User: Which surface of the flagellar brake protein YcgR, from Nitrosomonadales, does this binder cover?

Target: MARPDNLLFRSHIEIARIMQVLAQEKCKVTAEIKNGHPFASFMISADLAADRFAISYSPHKTINTMVLSSPEVEFTATDRQDLNFTFTGTAPEEIQISGEPAIQFAMPKSLLIHNRREHPRIPVPAELSLRCVADEGGFIPFESHITDISHDGLGCLIYDMDINLDDGALLHGCRIMVPGGDAIVADMELRHVTTVQQPDGTLAHRAGFRFVEKPADLAKAIGLFIQDLDKSPKAP

Starting binder: NSPYFAFFDMVIFIYMLLFNSDDSGDILAKLAIRIIKYAIKKAEEFIKEVDDPKLKKEFEENREELKELLKSL

Expert: The minibinder's first helix spans the target's N-terminal region, including L7, F9, E14 and R17, and its I122–L128 stretch. The second helix covers target I149–H151 and I176–I184. All structures and binding effects here are computed, not measured.

User: Binder S21, in a loop, grazes target R3. Does S21A compromise recognition?

Expert: No, predicted recognition improves, and S21A is kept. Alanine still only grazes R3, so the benefit may be indirect: binder D26 gains a hydrogen bond to target H151, and binder L18 and L73 reach target F225.

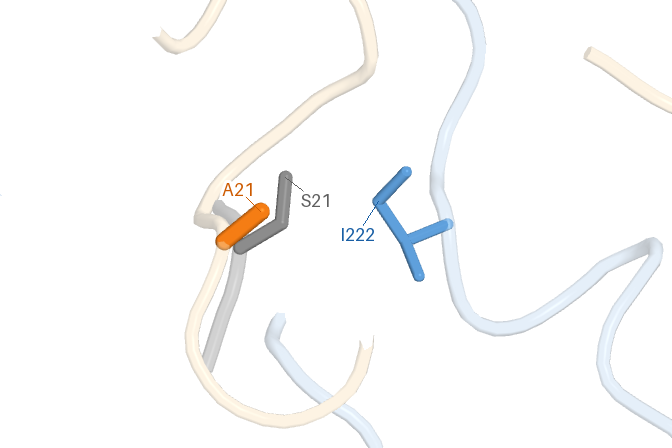
S21A near target I222, with old side chains gray, new ones orange and target residues blue. Here and below, any dashes link polar atoms that lie close in one sampled model; a bond that most other predictions lack is treated as absent in the text.

User: Binder F13 lies against target I122–P125, L128, L130 and I149; Y15 against L7; L31 against L130, I149 and I184. Estimate the effect of F13M+Y15R+L31I.

Expert: Binding likely improves, and all three carry forward. Binder R15 touches target L7 and F9 and forms a salt bridge with E14, while M13 keeps only V124 and P125, and I31 only I149. The charge pair may help, but no mutation is isolated.

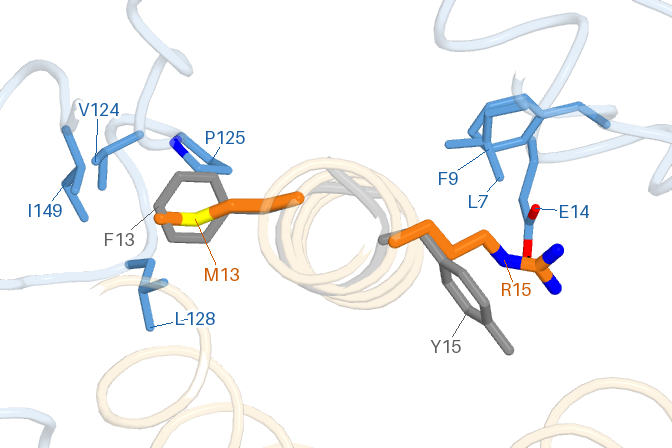
F13M and Y15R with target L7, F9, E14, V124 and P125.

User: Binder M10 contacts target L128, K30 brushes I184, and E44 has no steady partner. What does M10T+K30Q+E44D do?

Expert: Nothing notable; predicted binding holds steady, so they are not kept. Contacts stay much the same, with threonine still reaching target L128.

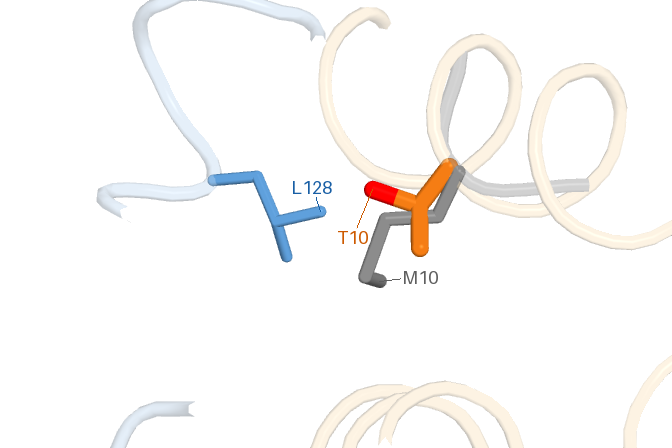
M10T beside target L128.

User: Binder L17 touches target I122, F19 lines D5–L7, and Y38 meets L128 and P179. Tell me whether L17H+F19W+Y38F affects binding.

Expert: It seems to: predicted binding weakens sharply and the pose shifts. Binder H17 adds target P120, W19 spreads to I113–R116, and F38 moves to P125, E127 and L229. A bulkier ring, or polar histidine against a nonpolar patch, may unsettle the fit.

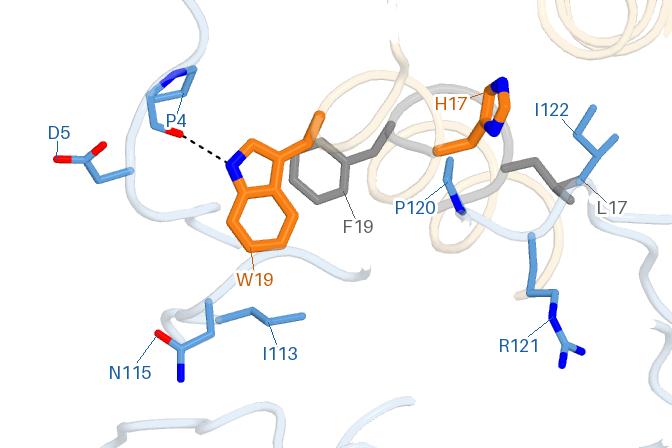
F19W and L17H with target P4, D5, I113, N115 and I122.

User: Binder N20 rests on target P120 and I122. Does N20S improve on the best design so far?

Expert: No, predicted binding is on a par, and N20 stays. Serine loses both contacts, while its backbone hydrogen-bonds to target R3, perhaps compensating.

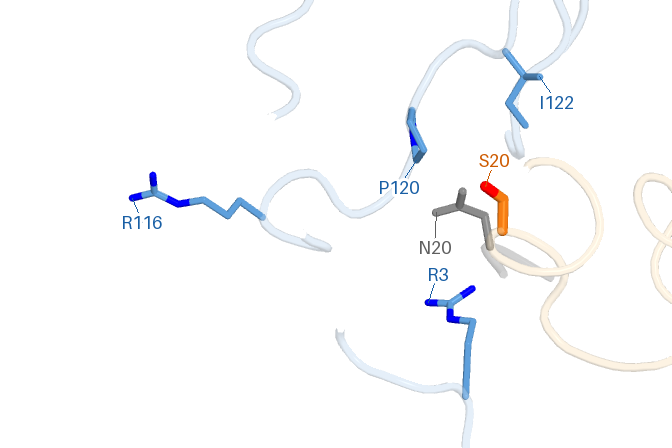
N20S with target R3, P120 and I122.

User: Binder N1 has no stable target contact. Does N1S compromise recognition?

Expert: No, predicted recognition is unaffected, and N1 remains. Serine finds no steady partner either.

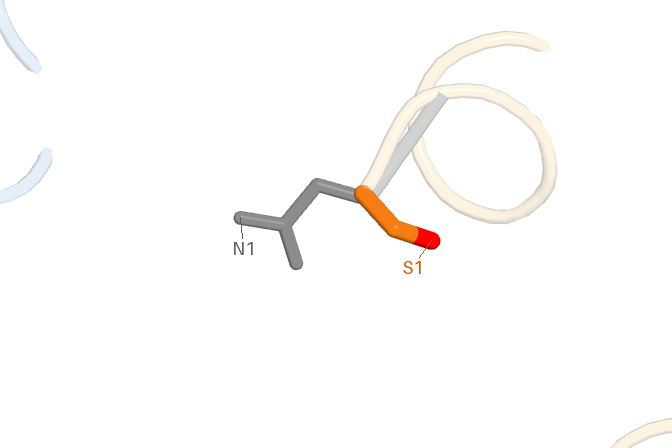
N1S, with no target residue close enough to draw.

User: Binder R15 pairs with target E14 and touches L7 and F9; L28 sits on S150 and H151. Estimate the effect of R15G+L28K.

Expert: It likely impairs binding severely. The binder takes a different pose, with G15 lacking a partner and K28 on target L7. Glycine removes the salt bridge and can loosen a helix, while lysine puts charge where leucine fitted; either could be responsible.

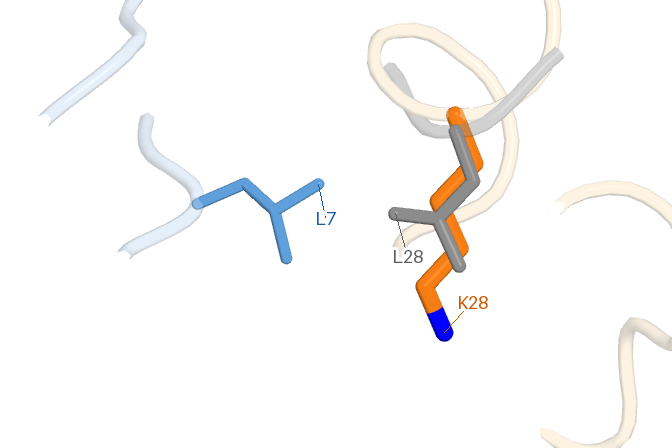
L28K near target L7, with the old binder laid onto the new pose.

User: Binder F19 covers target D5–L7, and its backbone hydrogen-bonds to R3. What does F19Y do?

Expert: Predicted binding holds steady, so F19 stays. Tyrosine adds hydrogen bonds to the backbone of target P4–N6, which may merely replace bonds to water.

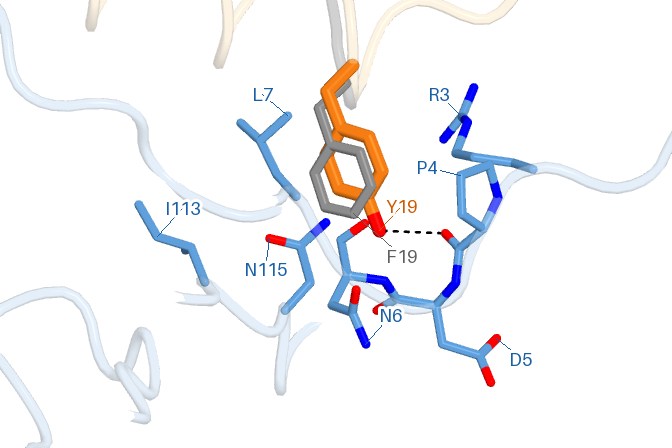
F19Y with target R3–L7, I113 and N115.

User: Binder Y38 leans on target L128 and P179. Tell me whether Y38L affects binding.

Expert: It doesn't appear to in the prediction, and Y38 is retained. Leucine touches only target P179, suggesting the ring is dispensable.

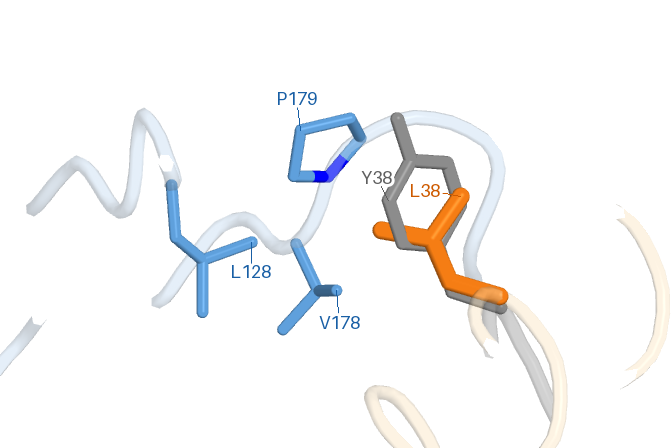
Y38L with target L128, V178 and P179.

User: Binder F5 contacts target R17 and L48, L17 contacts I122, and L55 skims I13. Does F5Y+L17W+L55V beat the best design so far?

Expert: No, predicted binding declines. Binder Y5 keeps both partners, W17 adds target I149, and V55 loses touch. Tryptophan may crowd its neighbors, since binder I31 loses I149 and N20 loses I122.

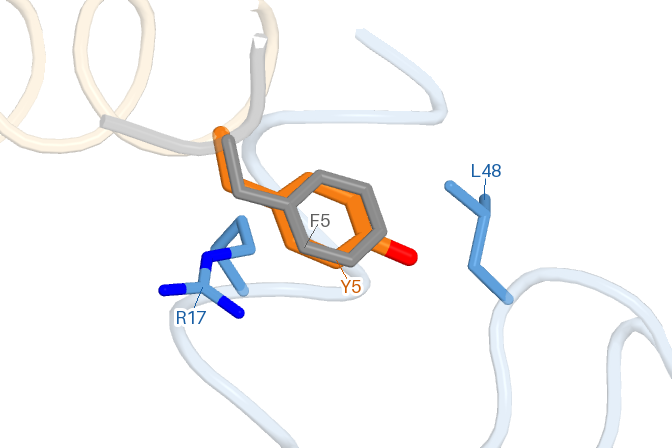
F5Y with target R17 and L48.

User: Binder I12 nestles against target F9, E14 and I18, and L28 against S150 and H151. Does I12Y+L28T compromise recognition?

Expert: Yes, predicted recognition suffers. Binder Y12 trades target E14 for I113, and T28 hydrogen-bonds to the backbone of S150 and H151. These sites may prefer aliphatic side chains to hydroxyl-bearing ones, though the effects cannot be separated.

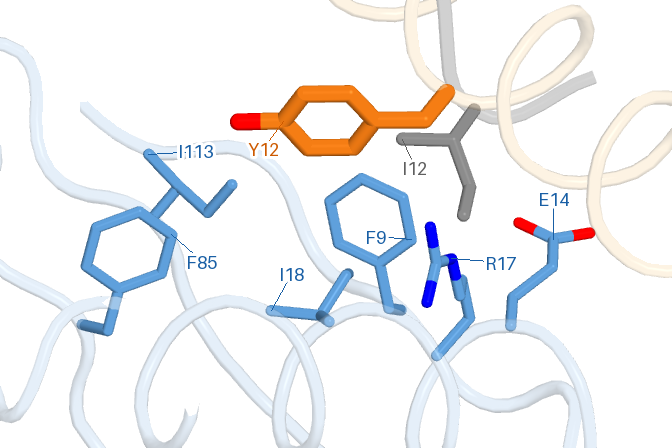
I12Y with target F9, E14, I18 and I113.

User: Besides I12's contacts, binder D26 hydrogen-bonds to target H151, and R34 lies along V178 and I184, bonding to D182's backbone. Estimate the effect of I12L+D26L+R34I.

Expert: Binding is likely much weaker. Binder L12 loses target E14, L26 only brushes L218, and I34 touches V178 and D182–I184 without the hydrogen bond. Losing two polar links may outweigh the added nonpolar contact.

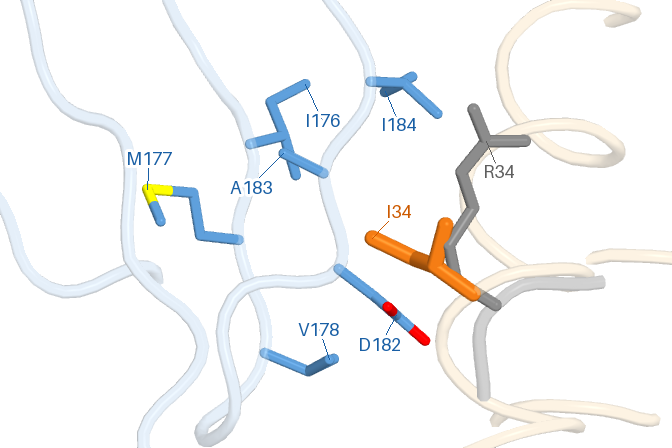
R34I with target V178, D182, A183 and I184.

User: Binder F19 covers target D5–L7, D26 bonds to H151, and I31 touches I149. What does F19I+D26S+I31L do?

Expert: Predicted binding barely changes, so none is kept. Binder I19 holds target D5 and L7, L31 regains L130 and I184, and S26 has no partner. Binder D22 takes over the H151 bond, which may explain why D26 can be spared here.

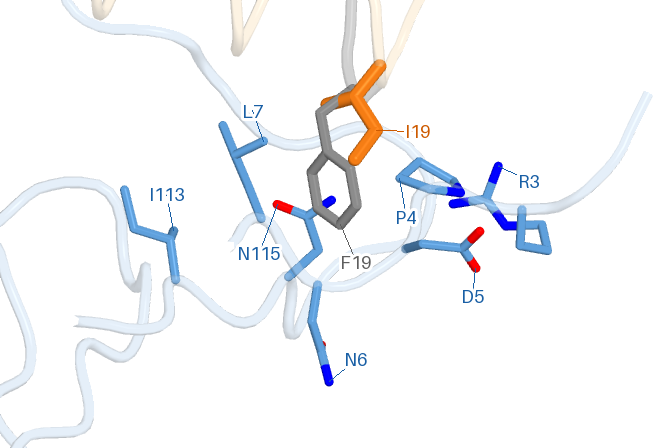
F19I with target R3–L7, I113 and N115.

User: Binder I27 meets target I184 and F211, and E58 meets I13. Tell me whether I27V+E58F affects binding.

Expert: It seems to: predicted binding weakens. The shorter binder V27 loses target I184, a possible cause, while F58 gains nothing beyond I13.

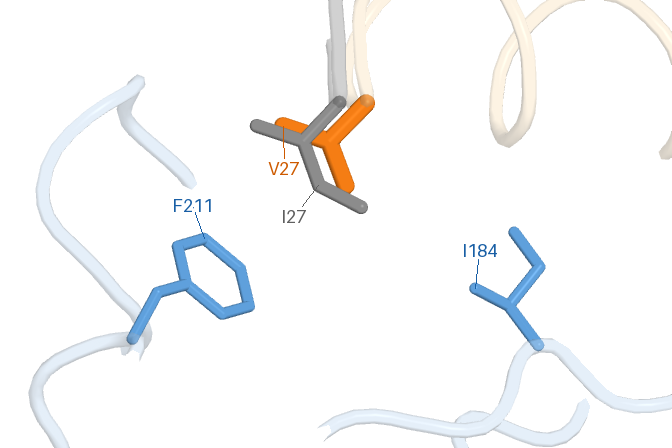
I27V with target I184 and F211.

User: Binder F5 touches target R17 and L48, while D9 and R15 form salt bridges with R17 and E14, respectively. Does F5E+D9W+R15W improve on the best design so far?

Expert: No, predicted binding falls steeply and the pose shifts. Binder E5 has no steady contact, while W9 and W15 land on target H37 and P59. Removing both salt bridges plausibly unmoors the first helix.

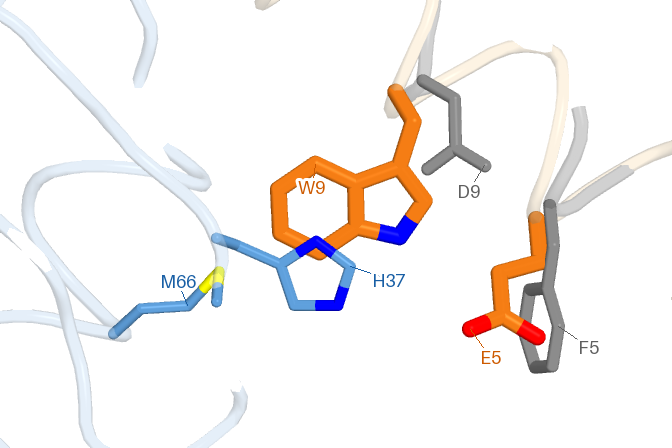
D9W and F5E near target H37 and M66, with the old binder laid onto the new pose.

User: Binder F5 rests on target R17 and L48, and M10 on L128. Does F5L+M10T compromise recognition?

Expert: No, predicted recognition improves, and both are kept. Binder L5 retains target R17, T10 grazes P125 and L128, and M13 now reaches L128. Binder D9 also no longer sits close to the like-charged target E127. Smaller side chains may let the helix settle, though neither mutation is tested alone.

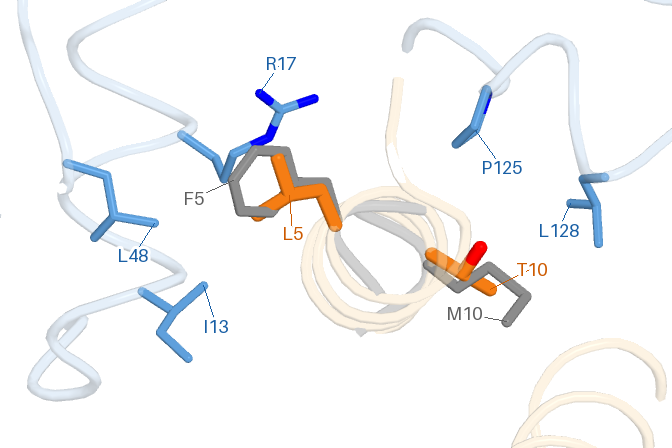
F5L and M10T with target R17, L48, P125 and L128.

User: Binder N1 now grazes target R17 and E127; R15 engages L7–F9 and E14; L17 touches I122 and I149. Estimate the effect of N1K+R15V+L17Y.

Expert: It likely impairs binding greatly. No reliable pose emerges, so new contacts are unknown. Losing the salt bridge and enlarging binder position 17 are both plausible causes.

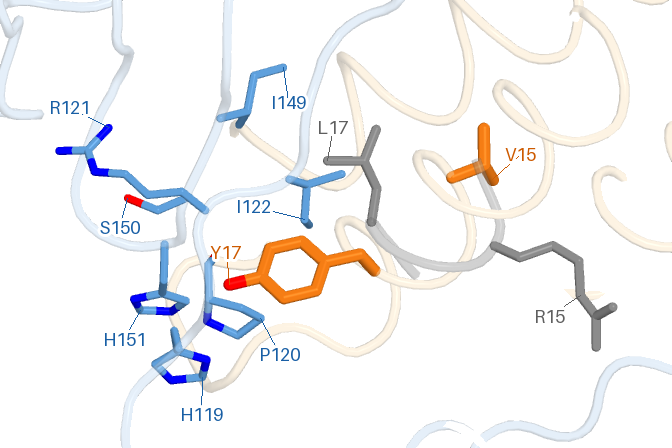
L17Y and R15V near target H119–I122 and I149–H151, with the variant laid onto the earlier design's pose.

User: Which candidate is best overall, and what does this target want?

Expert: The best carries F5L+M10T+F13M+Y15R+S21A+L31I. It has a confidently modelled interface and is predicted to bind far better than the start.

Final binder: NSPYLAFFDTVIMIRMLLFNADDSGDILAKIAIRIIKYAIKKAEEFIKEVDDPKLKKEFEENREELKELLKSL

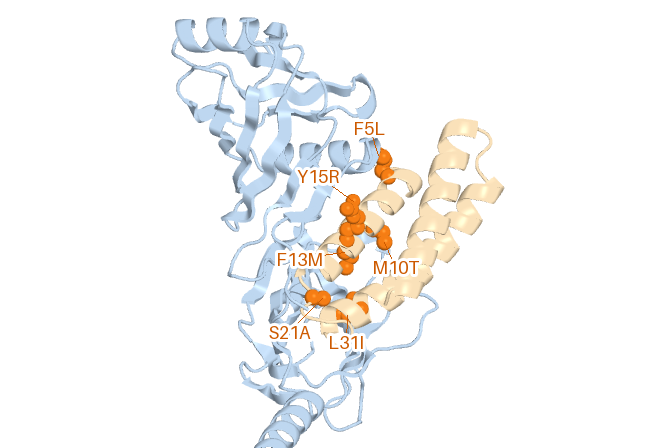
The final complex, target pale blue and binder pale orange, with side chains that differ from the start as orange spheres.

The predictions favor medium-sized nonpolar side chains framed by polar links. On the binder's first helix, I12 fits target F9 and I18, M13 covers V124, P125 and L128, and L17 meets I122 and I149. On the second, I27 contacts target F211, L28 covers S150 and H151, and isoleucine or leucine at 31 meets I149.

The favored polar links are binder R15 to target E14, binder D9 to target R17, binder R34 to target D182's backbone, and a binder aspartate at 22 or 26 to target H151. Binder positions 1, 20 and 38 tolerate the replacements tried singly, and 19 accepts tyrosine.

The predictions argue against replacing binder R15, putting rings at 17, making 28 polar, or trading polar links for hydrophobic bulk. Those warnings all come from combined mutations, so each position's share remains an inference.